The target is an alpha/beta family hydrolase from Halomonas.

Target sequence: MVEELSRWCDILTHPHGGTPWLGGKSMGGRVASLLAAREKAAGLVLCGYPFHPPRRPDRLRLAHWPDIDCPTLVVQGSRDPFGTREEVEAYSLGERACVHWLEDGDHDWKPRRRSGRTQAKLIEEGAAAIAAFMKAHRVPQ

Starting nanobody, numbered sequentially along the chain: DVQLQASGGGSVQAGGSLRLSCVASQNVSSFGAVGWYRQVPGSQRERVALIRRSDETYAGSVEGRFTISRDNAKNSIYLQMNNLKPEDSAVYYCRATSEEAYWGQGTQVTVSS

All structures and binding outcomes here are computed predictions, not measurements.

## Arg52Ser and Thr57Ser

The predicted effect of these two CDR2 edits on affinity is strongly detrimental. The binder's Arg52 hydrogen-bonds to the target's backbone at Ala36 and Asp67, while Thr57 only grazes the target's Asp69. The variant has no reliable placement, plausibly because serine lacks arginine's reach. The starting design remains the reference.

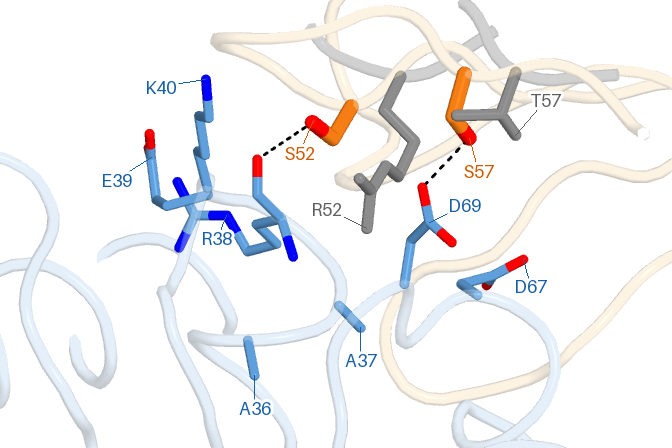
Arg52Ser and Thr57Ser near target Ala36, Asp67 and Asp69, with old side chains gray, new ones orange and target residues blue. Throughout, dashed lines are the polar contacts of just the one model drawn; the text follows the consensus of the predictions, so the two can differ.

## Thr97Ser and Ser98Asp

The model suggests that these CDR3 edits raise affinity. Ser97 gives up threonine's contact with target His64 but keeps the hydrogen bond to target Asp67. Asp98 forms a salt bridge with target Arg38, and the binder's Tyr37 gains a hydrogen bond to target Pro66's backbone. Either edit could be responsible, and both enter the new reference.

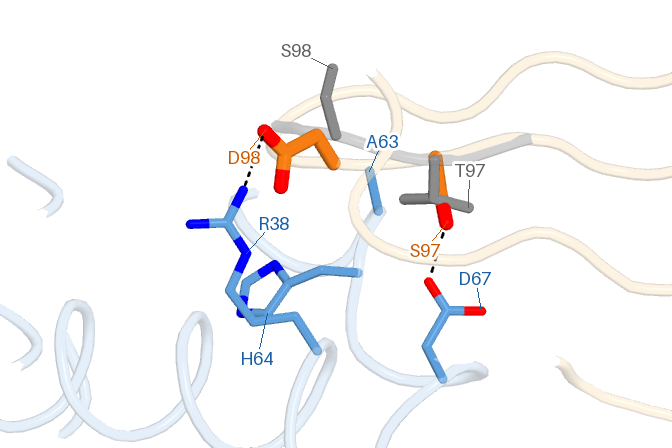
Thr97Ser and Ser98Asp with target Arg38, His64 and Asp67.

## Thr57Asn

Thr57Asn likely makes the binder neither tighter nor looser than the reference. Asparagine rests more fully against target Asp69 than threonine does, but this peripheral contact seems to add little. Thr57 stays.

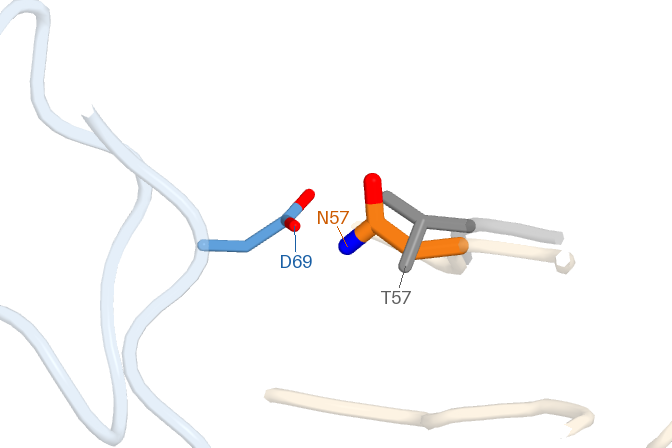
Thr57Asn beside target Asp69.

## Leu50Val and Ser97Met

This variant's predicted affinity is far below the reference's. Both original residues meet target Asp67: Leu50, in CDR2, lies against it, and Ser97 hydrogen-bonds to it. Valine is shorter than leucine and methionine cannot donate that bond, so either could explain why no convincing complex emerges.

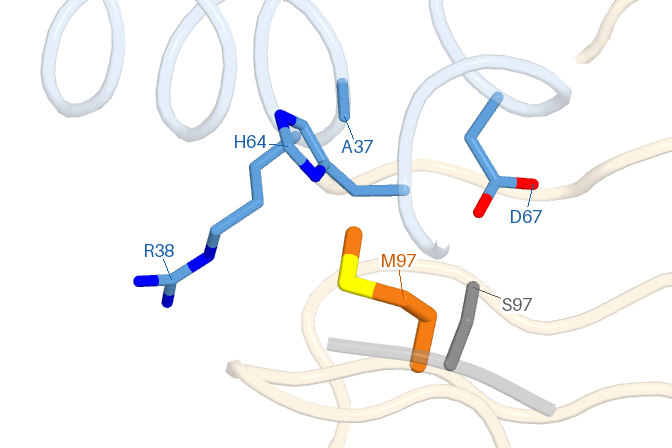
Ser97Met near target His64 and Asp67.

## Arg95Ala and Ser97Thr

Together, these edits are expected to harm affinity severely. In CDR3, Arg95 forms a salt bridge with target Asp67, hydrogen-bonds to target Ala63's backbone and leans on target Pro66. The variant cannot be placed with confidence. Since the starting design accommodates Thr97, losing the arginine is the likelier cause.

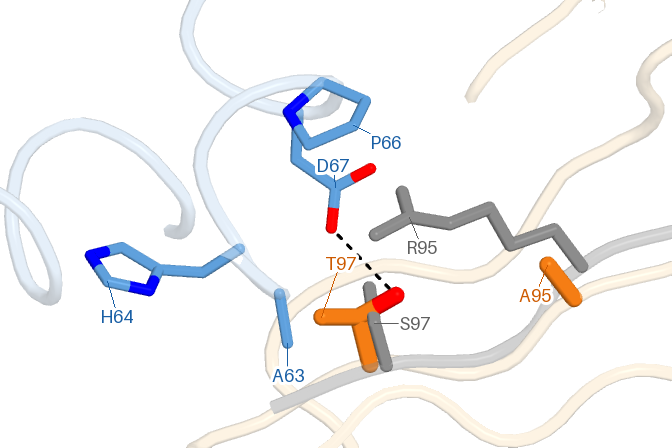
Arg95Ala and Ser97Thr with target Ala63, Pro66 and Asp67.

## Arg52Gly and Asp98Ser

The model puts affinity much lower after these edits. In the reference, Arg52 hydrogen-bonds to the target backbone at Ala36, Glu39 and Asp67, and Asp98 pairs with target Arg38. Both side chains go, and the binding mode becomes uncertain. Ser98 merely restores a starting residue, which casts suspicion on the glycine.

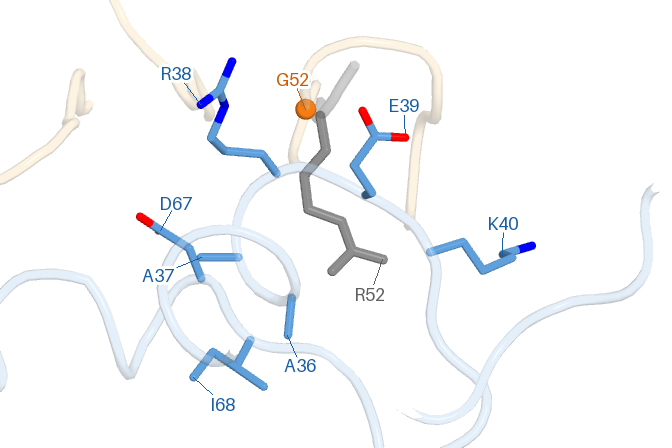
Arg52Gly near target Ala36, Glu39 and Asp67.

## Arg52Phe

Arg52Phe likely makes a far looser binder, with no dependable pose. This edit comes alone, so it shows that the position matters in its own right. Phenylalanine supplies bulk, but cannot donate arginine's hydrogen bonds to the target backbone.

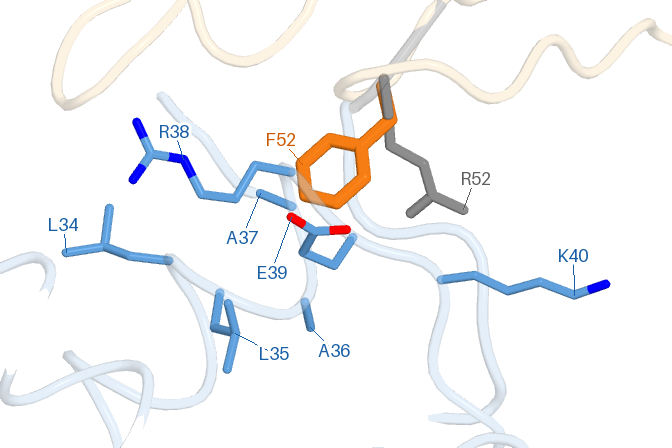
Arg52Phe laid onto the reference's pose, near target Ala36, Arg38 and Glu39.

## Arg95Phe and Glu100Ser

Compared with the reference, this variant's modelled affinity drops sharply, and its placement is unresolved. Glu100, in CDR3, only brushes target Ala63. The more probable culprit is Phe95, which offers no charge to target Asp67 and no donor to the Ala63 backbone.

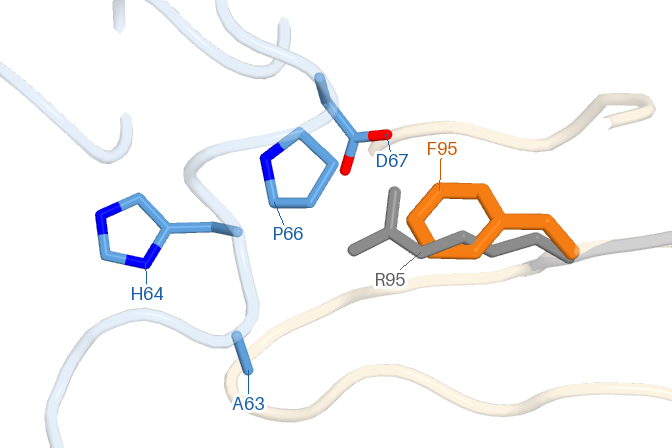
Arg95Phe laid onto the reference's pose, with target Ala63, Pro66 and Asp67.

## Ser97Asp and Glu99Asp

The computed effect of this pair is a large loss of affinity, with no trustworthy complex. Asp97 would put a negative charge where serine hydrogen-bonds to the target's acidic Asp67. Shortening Glu99 may also cost its contact with target Leu34, and the two effects cannot be separated.

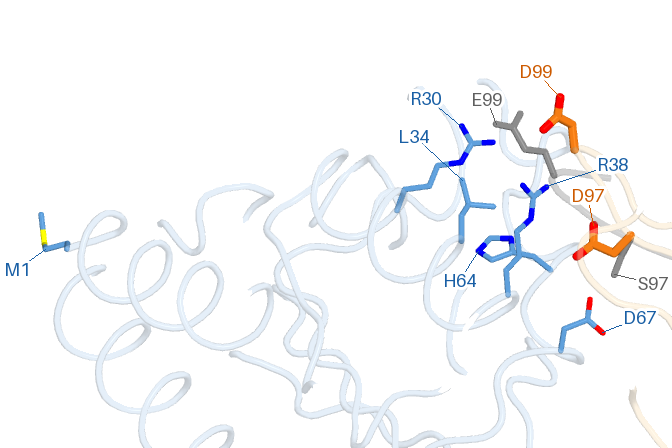
Ser97Asp and Glu99Asp with target Leu34, Arg38 and Asp67.

## Arg52Trp

The model suggests that Arg52Trp leaves affinity much lower than before, and it finds no settled pose. Tryptophan can donate a hydrogen bond, but its rigid ring is presumably a poor substitute for a flexible, charged side chain that reaches several points on the target backbone.

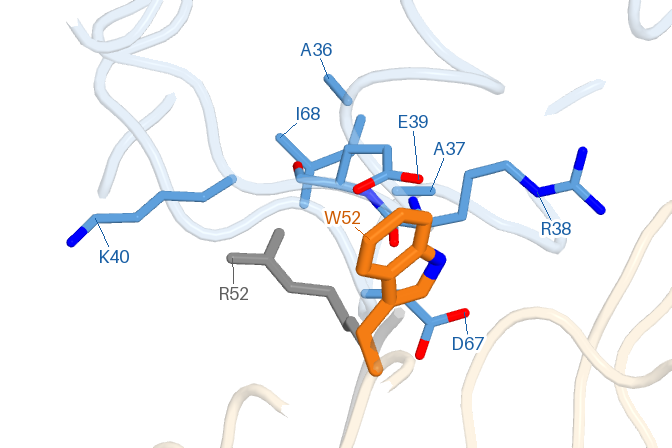
Arg52Trp laid onto the reference's pose, near target Ala36, Glu39 and Asp67.

## Ser97Arg

Ser97Arg likely loosens binding considerably. Locally it looks attractive, as arginine forms a salt bridge with target Asp67 and contacts target His64. However, the binder's Asp98 loses its bridge to target Arg38, and its Glu99 leaves target Leu34. The larger residue may be displacing the rest of CDR3.

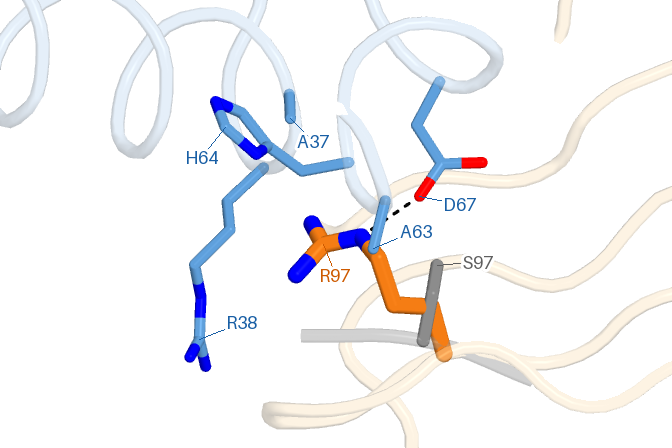
Ser97Arg with target Arg38, His64 and Asp67.

## Gly32Leu and Asp98Asn

This variant's predicted affinity is about the same as the reference's. In CDR1, Leu32 settles against target Leu34 and Arg38, where glycine makes little contact, while Asn98 forfeits the salt bridge to Arg38. The gain and loss may cancel, or both may be minor. Neither edit is kept.

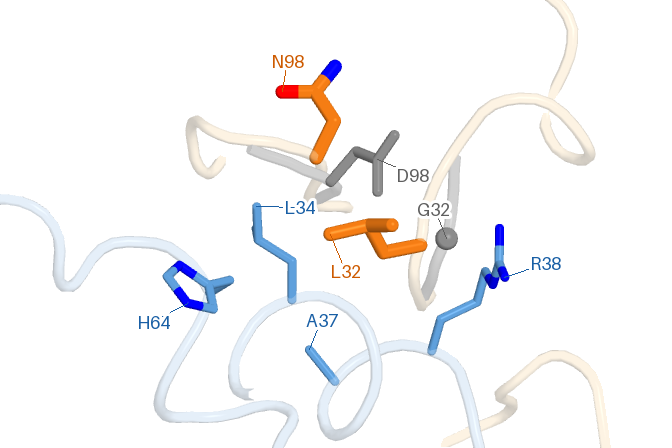
Gly32Leu and Asp98Asn with target Leu34, Arg38 and His64.

## Gly32Arg and Thr57Asn

The expected effect on affinity is heavily detrimental, and the model cannot position the variant reliably. Thr57Asn is neutral alone, which points to Arg32. Leucine fits here, so the trouble may be less about size than about a positive charge beside target Arg38.

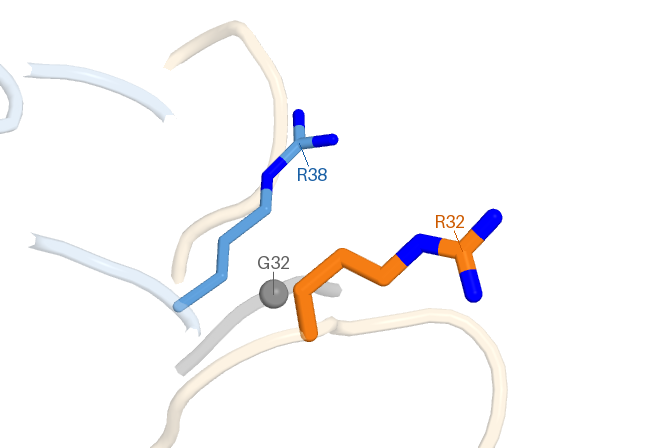
Gly32Arg beside target Arg38.

## Ser97Asn

According to the model, Ser97Asn lowers affinity substantially. Asparagine keeps a hydrogen bond to target Asp67 and adds contact with target His64, but the binder's Glu99 again leaves target Leu34. The contacts hardly explain so large a drop, though the site may have little room to spare.

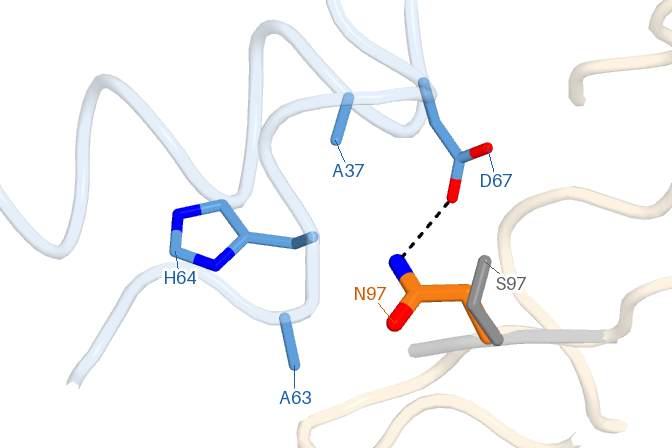
Ser97Asn with target His64 and Asp67.

## Asp55Ser and Ser97Lys

These edits likely give a much looser binder, without a credible pose. Asp55, in CDR2, sits against target Lys40, and serine removes its complementary charge. Lysine could pair with target Asp67, but is long for a position that seems to prefer small residues. Either edit may contribute.

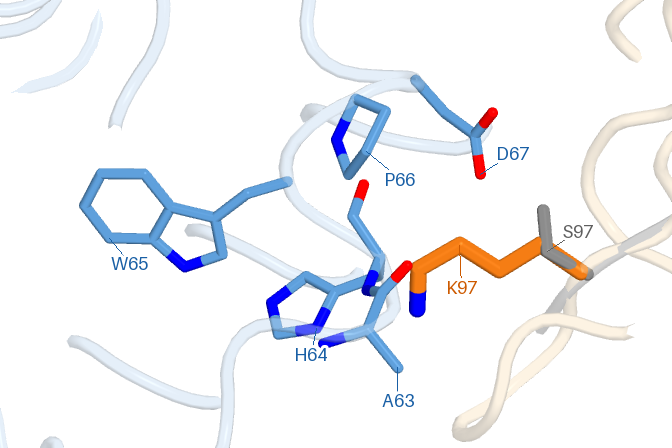
Ser97Lys laid onto the reference's pose, near target His64 and Asp67.

## Gly32Asn and Arg53Val

Predicted affinity is higher for this variant than for the reference. Asn32 makes fuller contact with target Arg38. In CDR2, Val53 keeps the backbone-to-backbone hydrogen bond with Arg38 and nestles against it and target Glu39. Removing Arg53 sacrifices a salt bridge with Glu39, but also ends a like-charge encounter with Arg38.

The binder's Asp98 salt bridge and Tyr37 hydrogen bond disappear, so neither looks essential. Charge relief and closer packing may both help, and the two edits join the reference.

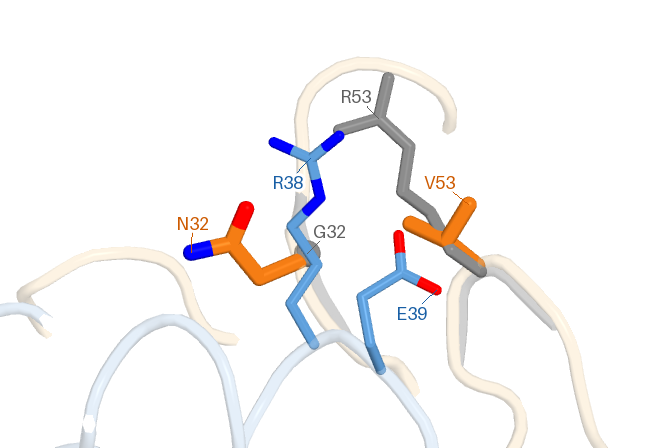
Gly32Asn and Arg53Val with target Arg38 and Glu39.

## Leu50Asn

The predicted effect of Leu50Asn on affinity is beneficial. Leucine only presses a nonpolar surface against target Asp67, whereas the similarly sized asparagine hydrogen-bonds to it. Giving that carboxylate another polar partner probably explains the gain, and the edit is kept.

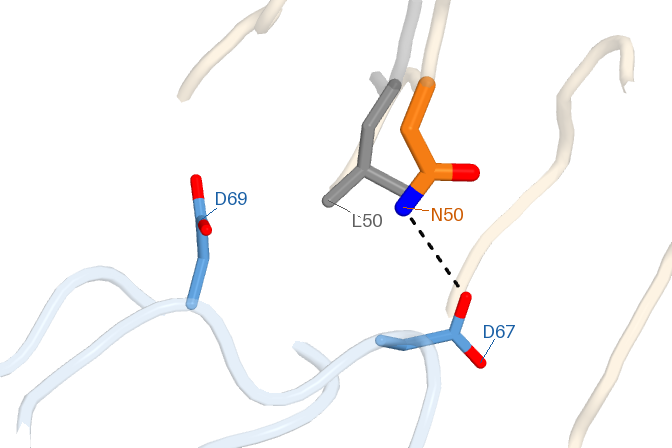
Leu50Asn with target Asp67 and Asp69.

## What this target wants

The best design carries Gly32Asn, Leu50Asn, Arg53Val, Thr97Ser and Ser98Asp. Its modelled interface is confident, and its predicted binding is far better than the starting design's.

Final sequence: DVQLQASGGGSVQAGGSLRLSCVASQNVSSFNAVGWYRQVPGSQRERVANIRVSDETYAGSVEGRFTISRDNAKNSIYLQMNNLKPEDSAVYYCRASDEEAYWGQGTQVTVSS

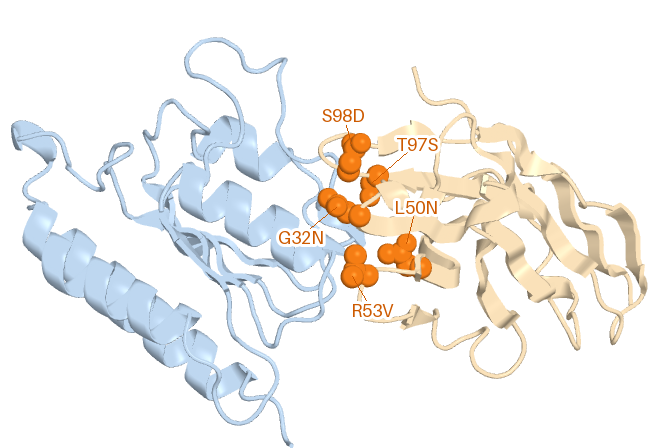
The final complex, with the target pale blue, the binder pale orange and side chains that differ from the start as orange spheres.

The predictions favor surrounding target Asp67 with hydrogen-bond donors: asparagine at binder position 50, arginine at 95 and a small hydroxyl side chain at 97. They also favor keeping the binder's Arg52, which ties together the target backbone at Ala36, Glu39 and Asp67. Framework Arg47, never edited, engages target Pro66 and Asp69 in both the starting and final models.

Around target Arg38, the predictions favor uncharged side chains that fit closely, such as the binder's Asn32 and Val53. A salt bridge from binder position 98 appears optional, and position 57 tolerates asparagine without benefit.

They argue against replacing Arg52 or Arg95, placing positive charge at position 32, or putting anything larger than threonine at 97, even when it offers an appealing new contact.